# Side-chain changes in a minibinder against an aminoglycoside phosphotransferase domain-containing protein

The binder covers an exposed β-strand edge, a neighbouring helix and several loops on its target, an aminoglycoside phosphotransferase domain-containing protein from Candidatus Rokubacteria bacterium. Binding has not been measured; all structures and outcomes here are computed predictions.

The target sequence, possibly a single domain: MPGFSESVTLGEFIRRAKELGVQLRHSPSLAEGPKGLLRFYYLTRGDDRPFVVLPDLRDDRRLEPATILNWCETLDLPKEDFGL

The starting 94-residue binder: ETVNIDIDVDKQDKKGLIPIKAKRVEVRIFKKEVSVIAIKNIYDKRTGKRKKQKMNVVIYREDFEELVRKYGLQGALKLLVIEGADIVIEMILN

Co-folded model of the target and the binder:
């Protein structure tokens, strides 16, 4: 990965996470919550392992470093692979 | 900002075979997002197996604030943990 001069997008995070063995799965609940609090996707490394439920898949959304760290911690990913 | 909050979530599948309980959440507040992290205690009555699973539900800060306005802090947190519990139930049953 070239050195980052810009923040990582959600799409870039997901792509890199998949390369490291993370799965992107569709939420089993497609419509719930009174405002369409959307749970379309989650990231996991396996059935008995911690997972991250994504708020909304906007691939161009840029992630704050603290968010990246939070997700890497949960998914057991090396933060260095995500520009940290 | 990170805070730990006691909650009481008790969720199960339609047949009551996979009870899931969560007693506490860690709430991490970022500039644009809120992360609600729960450790779920899962008891699979079909096998007698017990396990714990960590779940991290991320929601946009403005949406979280709307949930808190409508349901209170406890209600908002319970709704997010229930969403994660539904995912676990689906993973176990499917």
């Amino acid at each position: 990965m070239p050195g980052f001069s810009e923040s990582v997008t959600l799409g870039e995070f997901i792509r890199r996470a998949k390369e490291l063995g993370v799965q992107l799965r569709h939420s089993p609940s497609l419509a719930e919550g009174p405002k369409g609090l959307l749970r379309f996707y989650y990231l996991t490394r396996g059935d008995d392992r911690p997972f991250v439920v994504l708020p909304d898949l906007r691939d161009d959304r840029r992630l704050e470093p603290a968010t990246i760290l939070n997700w890497c911690e949960t998914l057991d990913l090396p933060k260095e692979d995500f520009g940290l | 900002e990170t805070v730990n909050i006691d909650i009481d979530v008790d969720k199960q599948d339609k047949k009551g075979l996979i009870p899931i309980k969560a007693k506490r959440v860690e709430v991490r507040i970022f500039k644009k997002e809120v992360s609600v992290i729960a450790i779920k205690n899962i008891y699979d009555k079909r096998t007698g197996k017990r396990k714990k699973q960590k779940m991290n539900v991320v929601i946009y800060r403005e949406d979280f604030e709307e949930l808190v306005r409508k349901y209170g802090l406890q209600g908002a947190l319970k709704l997010l943990v229930i969403e994660g519990a539904d995912i676990v139930i689906e993973m176990i049953l499917n």

Binder Lys54, Asn56 and Val58 pair through their backbones with target Phe51 and Val53. On one side, binder Arg28 and Ser35 reach Asn70 in the target helix; on the other, the binder's second helix covers target Tyr42 and Phe51. Each variant is compared with the incumbent, the best design so far, and its changes are kept only if it improves on that design.

## Val57 to Arg

Binder Val57, in the pairing strand, rests against target Val53. Changing it to Arg is predicted to be very harmful, and the binder cannot be placed reliably. In this sequence, a long, charged side chain may be hard to accommodate beside a hydrophobic patch.

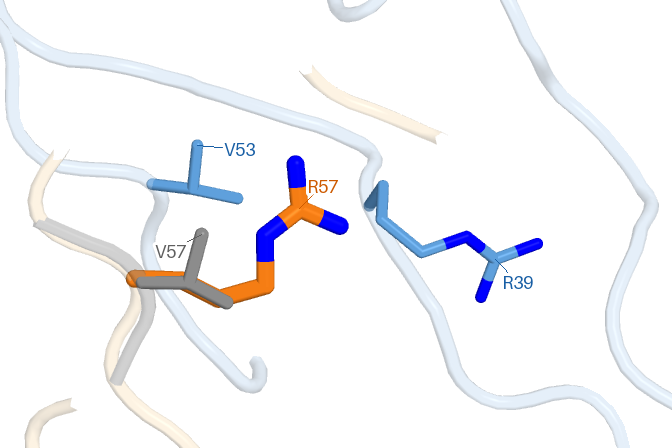
Val57 (gray) to Arg (orange), overlaid on the incumbent's pose, with target Arg39 and Val53 in blue. Each close-up shows one of several predicted models, with close polar atoms joined by dashes; some don't hold up in repeat predictions, and the text doesn't count them.

## Glu33 to Tyr, Asn56 to Met and Val58 to Met

Binder Glu33 pairs with target Arg61 and hydrogen-bonds to Thr67. Binder Asn56 bonds to target Asn70 and Thr74, while binder Val58 touches target Pro55 and Trp71. The variant is predicted to bind far more weakly, with no dependable arrangement. Lost polar contacts or crowding could each be responsible.

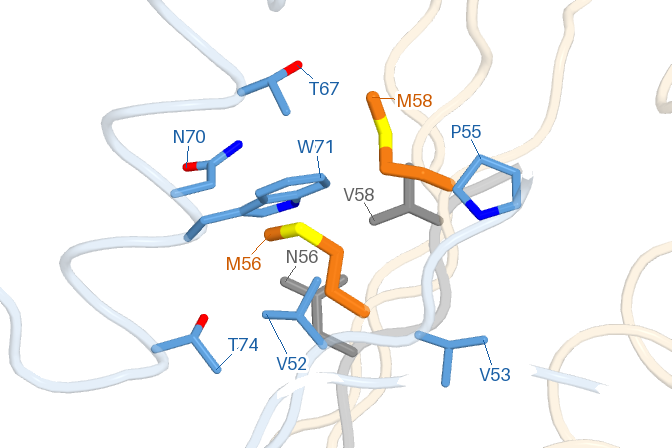
Asn56 to Met and Val58 to Met, with target Val53, Pro55, Asn70, Trp71 and Thr74.

## Glu33 to Gln, Lys54 to Val and Tyr60 to Asp

Binder Glu33 contacts target Arg61 and Thr67, binder Lys54 lies on target Pro50, and binder Tyr60 covers target Pro55, Asp56 and Arg61. Together the changes are predicted to be harmless, though no improvement. Gln33 keeps the threonine bond and Val54 the backbone pairing. Asp60 takes over the salt bridge to the arginine, perhaps offsetting lost packing and its own proximity to target Asp56.

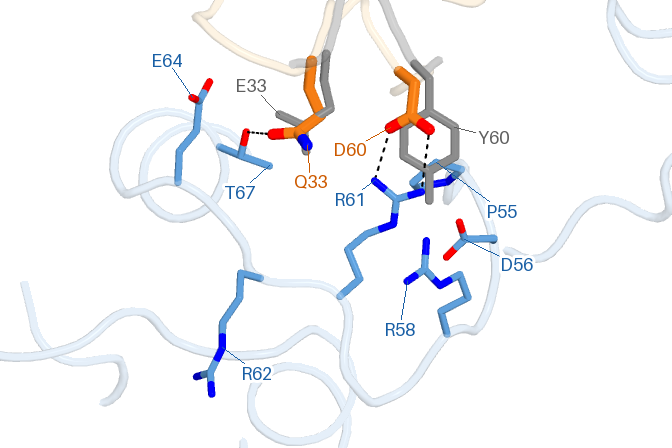
Tyr60 to Asp and Glu33 to Gln, with target Pro55, Asp56, Arg61 and Thr67.

## Ser35 to Lys, Lys54 to Arg and Tyr60 to Glu

Binder Ser35 hydrogen-bonds to target Asn70, while binder Lys54 and Tyr60 meet target Pro50 and Pro55, respectively. This combination is expected to hurt badly. No trustworthy complex emerges, so the cause is uncertain, although lysine may be too long for the serine's place against the helix.

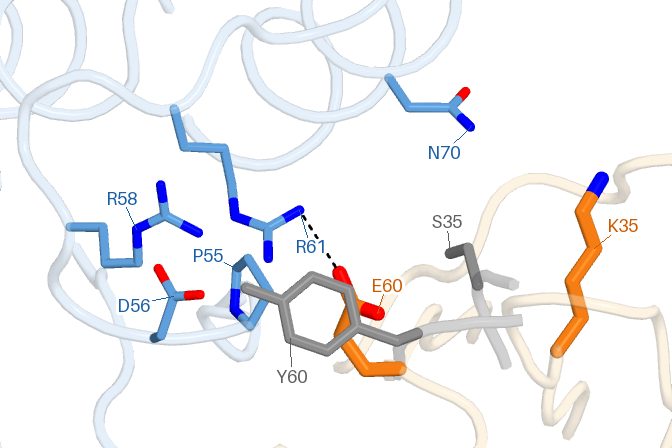
Tyr60 to Glu and Ser35 to Lys, with target Pro55, Asp56, Arg61 and Asn70.

## Val57 to Gln, Glu83 to Gln and Glu90 to Ser

Binder Val57 touches target Val53. In the binder's second helix, Glu83 grazes target Ser27 and Ser29, and Glu90 leans on target Pro28. The changes are predicted to destabilize the complex severely, leaving its geometry unresolved. Disturbed packing at position 57 or 90 is a possible cause.

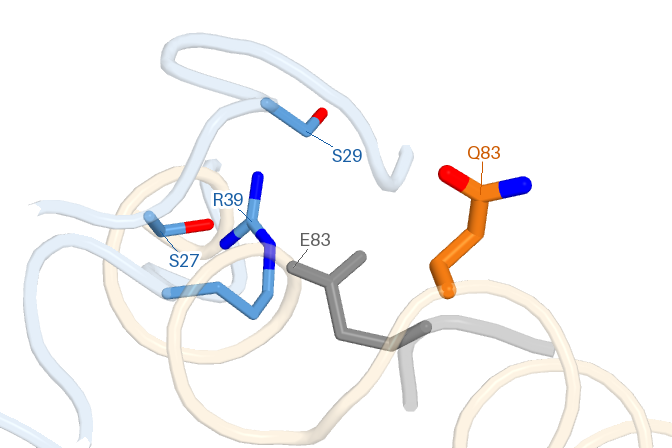
Glu83 to Gln, overlaid on the incumbent's pose, with target Ser27, Ser29 and Arg39.

## Lys31 to Met

Lys31 lies in a binder loop that only brushes target Glu64. Methionine here is expected to help, and the variant becomes the incumbent. Its backbone now bonds to Glu64, while binder Asp63 reaches target Pro34 and binder Ile87 reaches target Ser27. None of these contacts requires a methionine side chain, so the gain may reflect a small adjustment in how the binder sits.

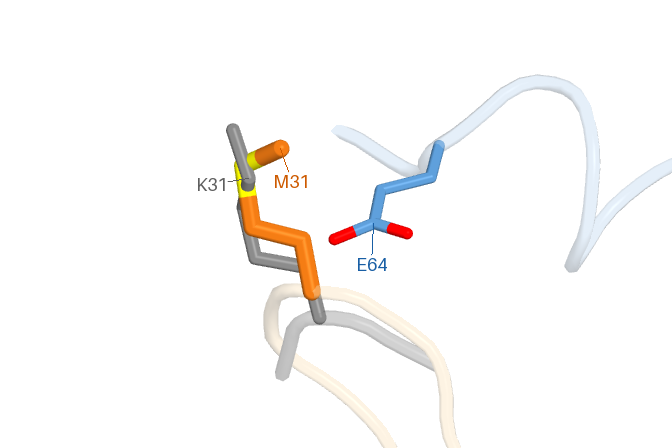
Lys31 to Met beside target Glu64.

## Tyr71 to Lys

Tyr71, in the binder's first helix, lies against target Glu32 and hydrogen-bonds to it. The Lys variant is predicted to bind more tightly and is carried forward. Lys71 has no persistent partner in this model, and binder Glu83 loses a bond to target Ser27, so the contacts do not explain the gain. Longer-range attraction to the target glutamate is one possibility.

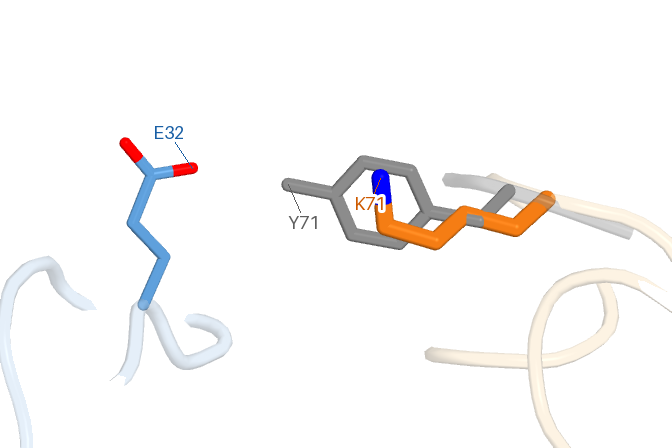
Tyr71 to Lys beside target Glu32.

## Val57 to Arg, with Met31 and Lys71 present

Binder Val57 still sits on target Val53. Arginine is again predicted to be strongly harmful, with no credible placement of the binder. The changes adopted so far apparently do nothing to accommodate it.

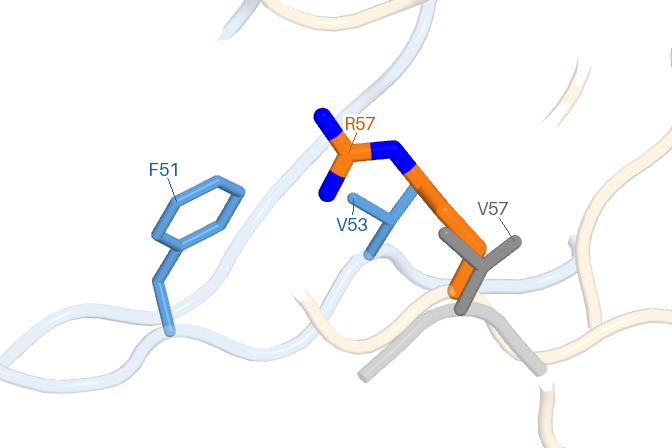
Val57 to Arg, overlaid on the incumbent's pose, with target Phe51 and Val53.

## Lys54 to Leu, Asn56 to Asp and Val57 to Arg

These binder strand residues run along target Pro50 to Val53, with Asn56 also bonding to the target helix. Much weaker binding is predicted, and the chains find no reliable fit. Arg57 alone could account for this, though aspartate also lacks the hydrogen-bond donor of the asparagine side chain.

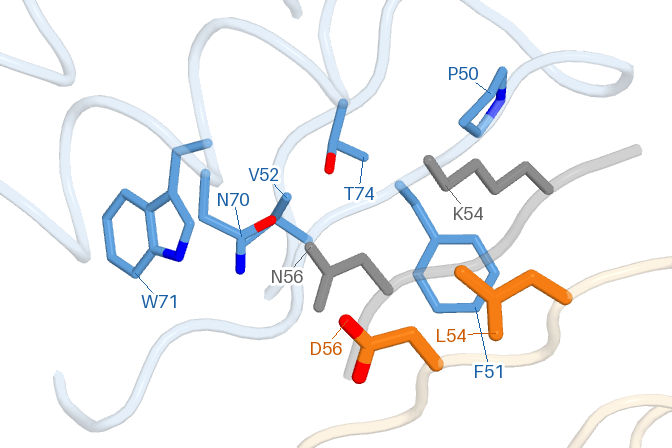
Asn56 to Asp and Lys54 to Leu, with target Pro50, Phe51, Asn70 and Thr74.

## Arg28 to Val

From the binder's sheet, Arg28 hydrogen-bonds to target Asn70 and forms a salt bridge with target Glu73. This single change is expected to hurt greatly. Val28 makes no lasting contact: valine generally suits a strand, but is presumably too short to reach the helix and cannot replace those polar interactions.

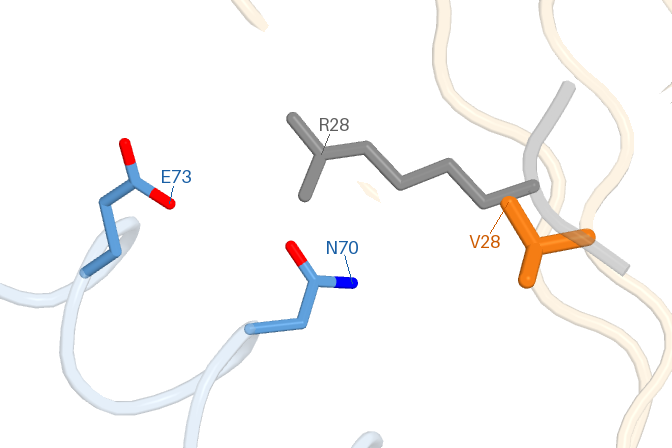
Arg28 to Val, with target Asn70 and Glu73.

## Arg28 to Gln, Ser35 to Lys and Tyr60 to Lys

Binder Arg28 and Ser35 share target Asn70, while binder Tyr60 touches target Pro55 and Arg61 and bonds to Asp56. A large destabilization is predicted, without a well-defined complex. Disrupted bonding around Asn70 is a plausible cause, and Lys60 may also repel the target arginine.

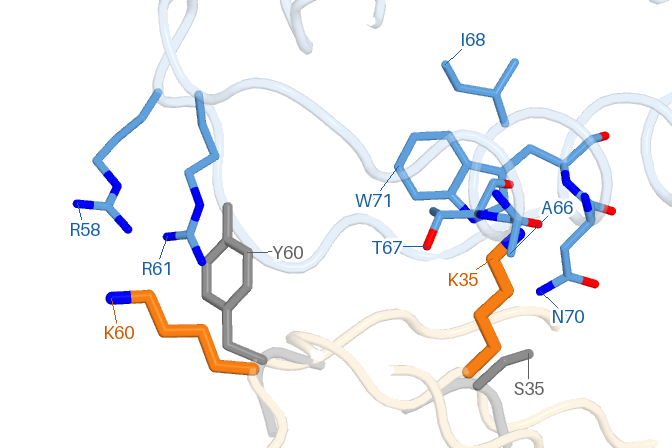
Tyr60 to Lys and Ser35 to Lys, overlaid on the incumbent's pose, with target Arg58, Arg61, Thr67 and Asn70.

## Gln53 to Val, Glu62 to Asp and Glu83 to Gln

Binder Gln53 bonds to the target backbone at Asp47 and Arg49 and touches Asp48 and Phe51. Binder Glu62 has no regular partner, and binder Glu83 meets target Ala31 and Phe40. The set is predicted to be helpful, and all three changes enter the incumbent.

Binder Val53 gives up the hydrogen bonds but keeps the packing, Asp62 remains free, and Gln83 stays on target Phe40. Elsewhere, binder Ile59 gains target Pro34 as binder Lys32 eases off target Glu64. Valine's preference for strands may contribute, but its effect is not isolated.

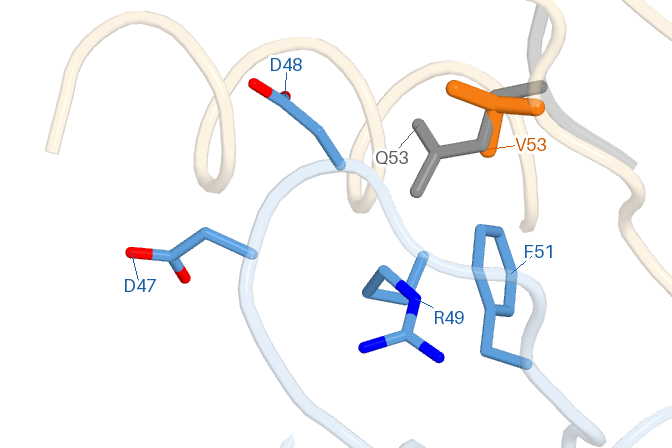
Gln53 to Val, with target Asp47, Asp48, Arg49 and Phe51.

## Lys32 to Arg, Asn56 to Phe and Ile87 to Tyr

Binder Lys32 skims target Glu64, binder Asn56 bonds to target Asn70 and Thr74, and binder Ile87 sits among target Phe40, Tyr42 and Phe51. The variant is predicted to bind much more weakly.

Arg32 gains a salt bridge to target Glu64 and Tyr87 a bond to target Thr44, but Phe56 retains only backbone pairing. The binder shifts, gaining contacts through its first helix while its Arg28 and Phe30 leave target Asn70. The phenyl ring may push the sheet away from the target helix, at a cost the new contacts cannot repay.

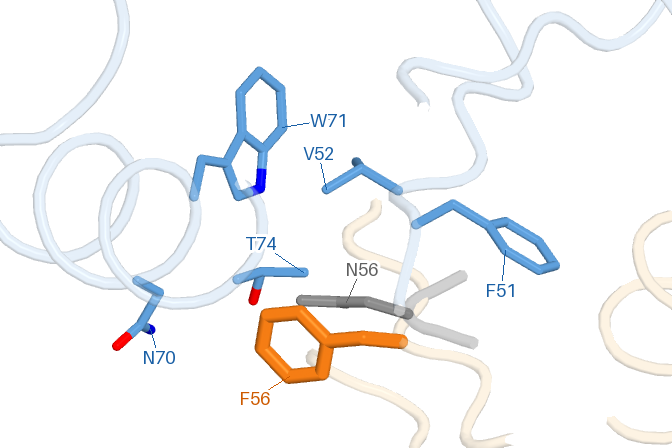
Asn56 to Phe, with target Val52, Asn70, Trp71 and Thr74.

## Glu90 to Asp

Binder Glu90 rests on target Pro28. Shortening it is predicted to be neutral, so the incumbent stands. Asp90 still reaches the proline, suggesting that either length serves, although binder Ile59 loses touch with target Pro34.

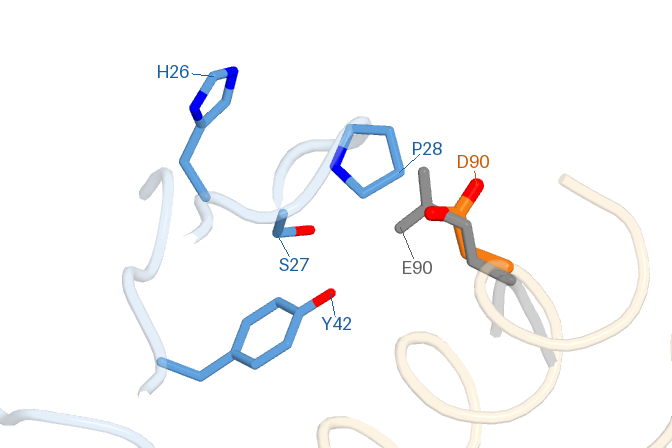
Glu90 to Asp, with target His26, Ser27, Pro28 and Tyr42.

## Ser35 to Ala

Binder Ser35 hydrogen-bonds to target Asn70, and alanine removes only its hydroxyl. The change is predicted to destabilize the complex markedly. Ala35 scarcely reaches the asparagine, and contacts gained by binder Met31 and Gln83 do not compensate. Since alanine adds no bulk, the lost hydrogen bond is the likeliest explanation.

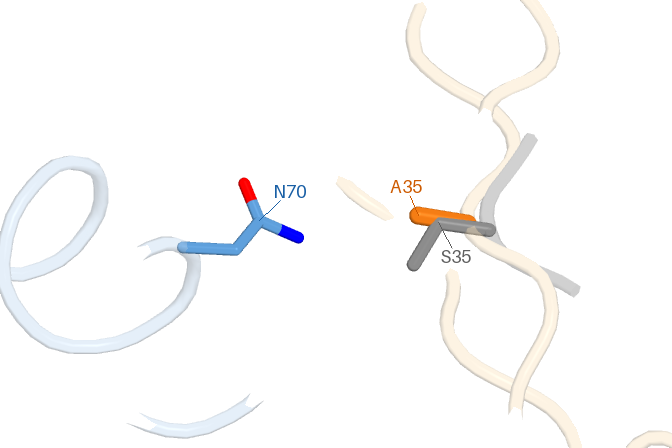
Ser35 to Ala beside target Asn70.

## Val58 to Leu, Asp63 to Phe and Val88 to Trp

Binder Val58 fits against target Pro55 and Trp71, binder Asp63 pairs with target Lys35, and binder Val88 touches target Phe51. Enlarging all three is expected to hurt substantially.

Each finds packing on the target: Leu58 on Thr67 and Trp71, Phe63 on Pro34 and Leu38, and Trp88 on Asp48 and Phe51. However, the Lys35 salt bridge disappears, and binder Arg28, Phe30 and Glu33 lose interactions with the target helix. The combined bulk may prevent a close fit there.

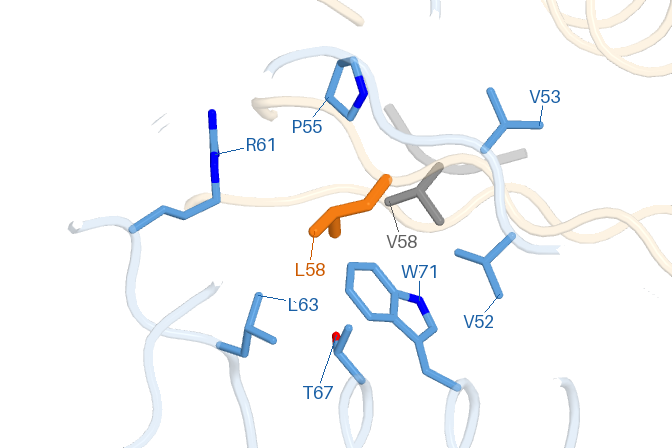
Val58 to Leu, with target Val53, Pro55, Thr67 and Trp71.

## Met31 to Lys, Lys40 to Phe and Val57 to Arg

Binder Met31 now only grazes target Glu64, binder Lys40 has no consistent target contact, and binder Val57 lies on target Val53. This combination is predicted to stabilize the complex and becomes the incumbent.

Arg57 lies against target Phe40 and Val53, and binder Met55 also reaches that valine. The backbone of Lys31 bonds to target Glu64, while the binder's own Phe40 finds no steady partner. Arginine can pack through its aliphatic stem and flat guanidinium group, but the contacts do not show why it is accepted only now. Binder Phe40 or the previously adopted changes may alter its surroundings; Lys31 alone seems insufficient, as it is also present in the first Arg57 variant.

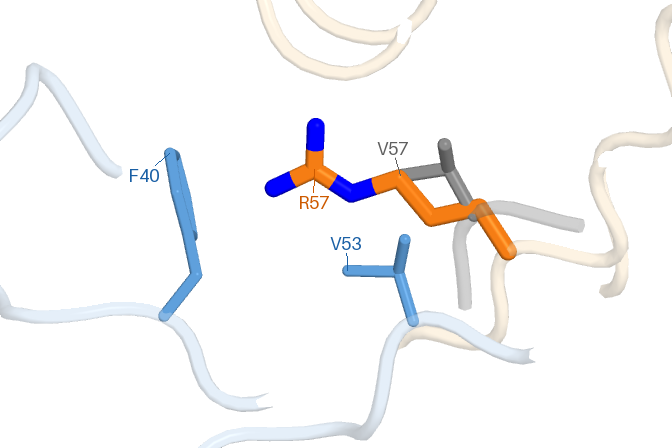
Val57 to Arg, with target Phe40 and Val53.

## Tyr60 to Val

Binder Tyr60 covers target Pro55, Asp59 and Arg61, bonding to the backbone of the latter two. Valine is predicted to be harmless but offers no gain and is not kept. It touches target Leu57 instead, which suggests that the tyrosine's ring and hydroxyl are replaceable.

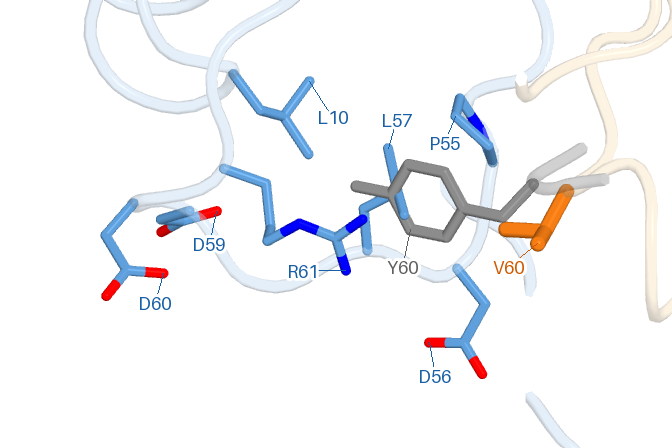
Tyr60 to Val, with target Pro55, Leu57, Asp59 and Arg61.

## Lys32 to Asp, Ile82 to Glu and Glu90 to Asp

Binder Lys32 touches target Glu64 and bonds to it through the backbone, binder Ile82 has no stable target contact, and binder Glu90 meets target Pro28. Predicted binding is essentially unchanged, and the incumbent remains. Asp32 keeps the backbone bond despite the neighbouring like charge, Glu82 stays free, and Asp90 retains the proline. Binder Asn56 loses some packing on target Thr74, but the changed side chains appear peripheral.

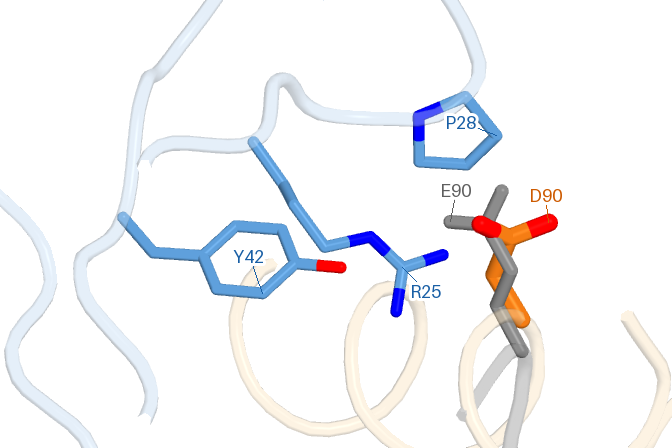
Glu90 to Asp, with target Arg25, Pro28 and Tyr42.

## The resulting design

The best design overall comes from the variant combining Met31 to Lys, Lys40 to Phe and Val57 to Arg: ETVNIDIDVDKQDKKGLIPIKAKRVEVRIFKKEVSVIAIFNIYDKRTGKRKKVKMNRVIYRDDFEELVRKKGLQGALKLLVIQGADIVIEMILN

It differs from the start by Phe40, Val53, Arg57, Asp62, Lys71 and Gln83, and is predicted to bind far more tightly, with a confidently modelled interface. In this complex, binder Asp62 and Lys71 form salt bridges with target Arg61 and Glu32, respectively.

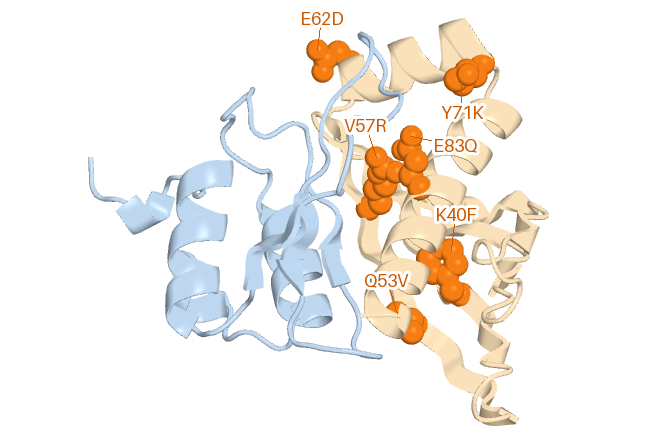
The whole final complex, with the target pale blue, the binder pale orange and side chains that differ from the start as orange spheres.

The predictions favor a binder strand that pairs with target Phe51 and Val53 through positions 54, 56 and 58, flanked by hydrophobic side chains at binder positions 53, 55, 87, 88 and 91 around target Phe51 and Tyr42. Facing the target helix, they favor a long, positive Arg28 and a small, hydroxyl-bearing Ser35. Single changes support both, although the serine's bond is not evident in the final model. Combined changes suggest keeping a polar Asn56 and a compact Val58.

Binder positions 32, 60 and 90 appear more permissive, lysine is preferred to tyrosine at 71, and arginine at 57 depends on the surrounding sequence. The predictions argue against removing the polar partners of target Asn70 or adding bulk at several central positions at once, even when the larger side chains make new contacts.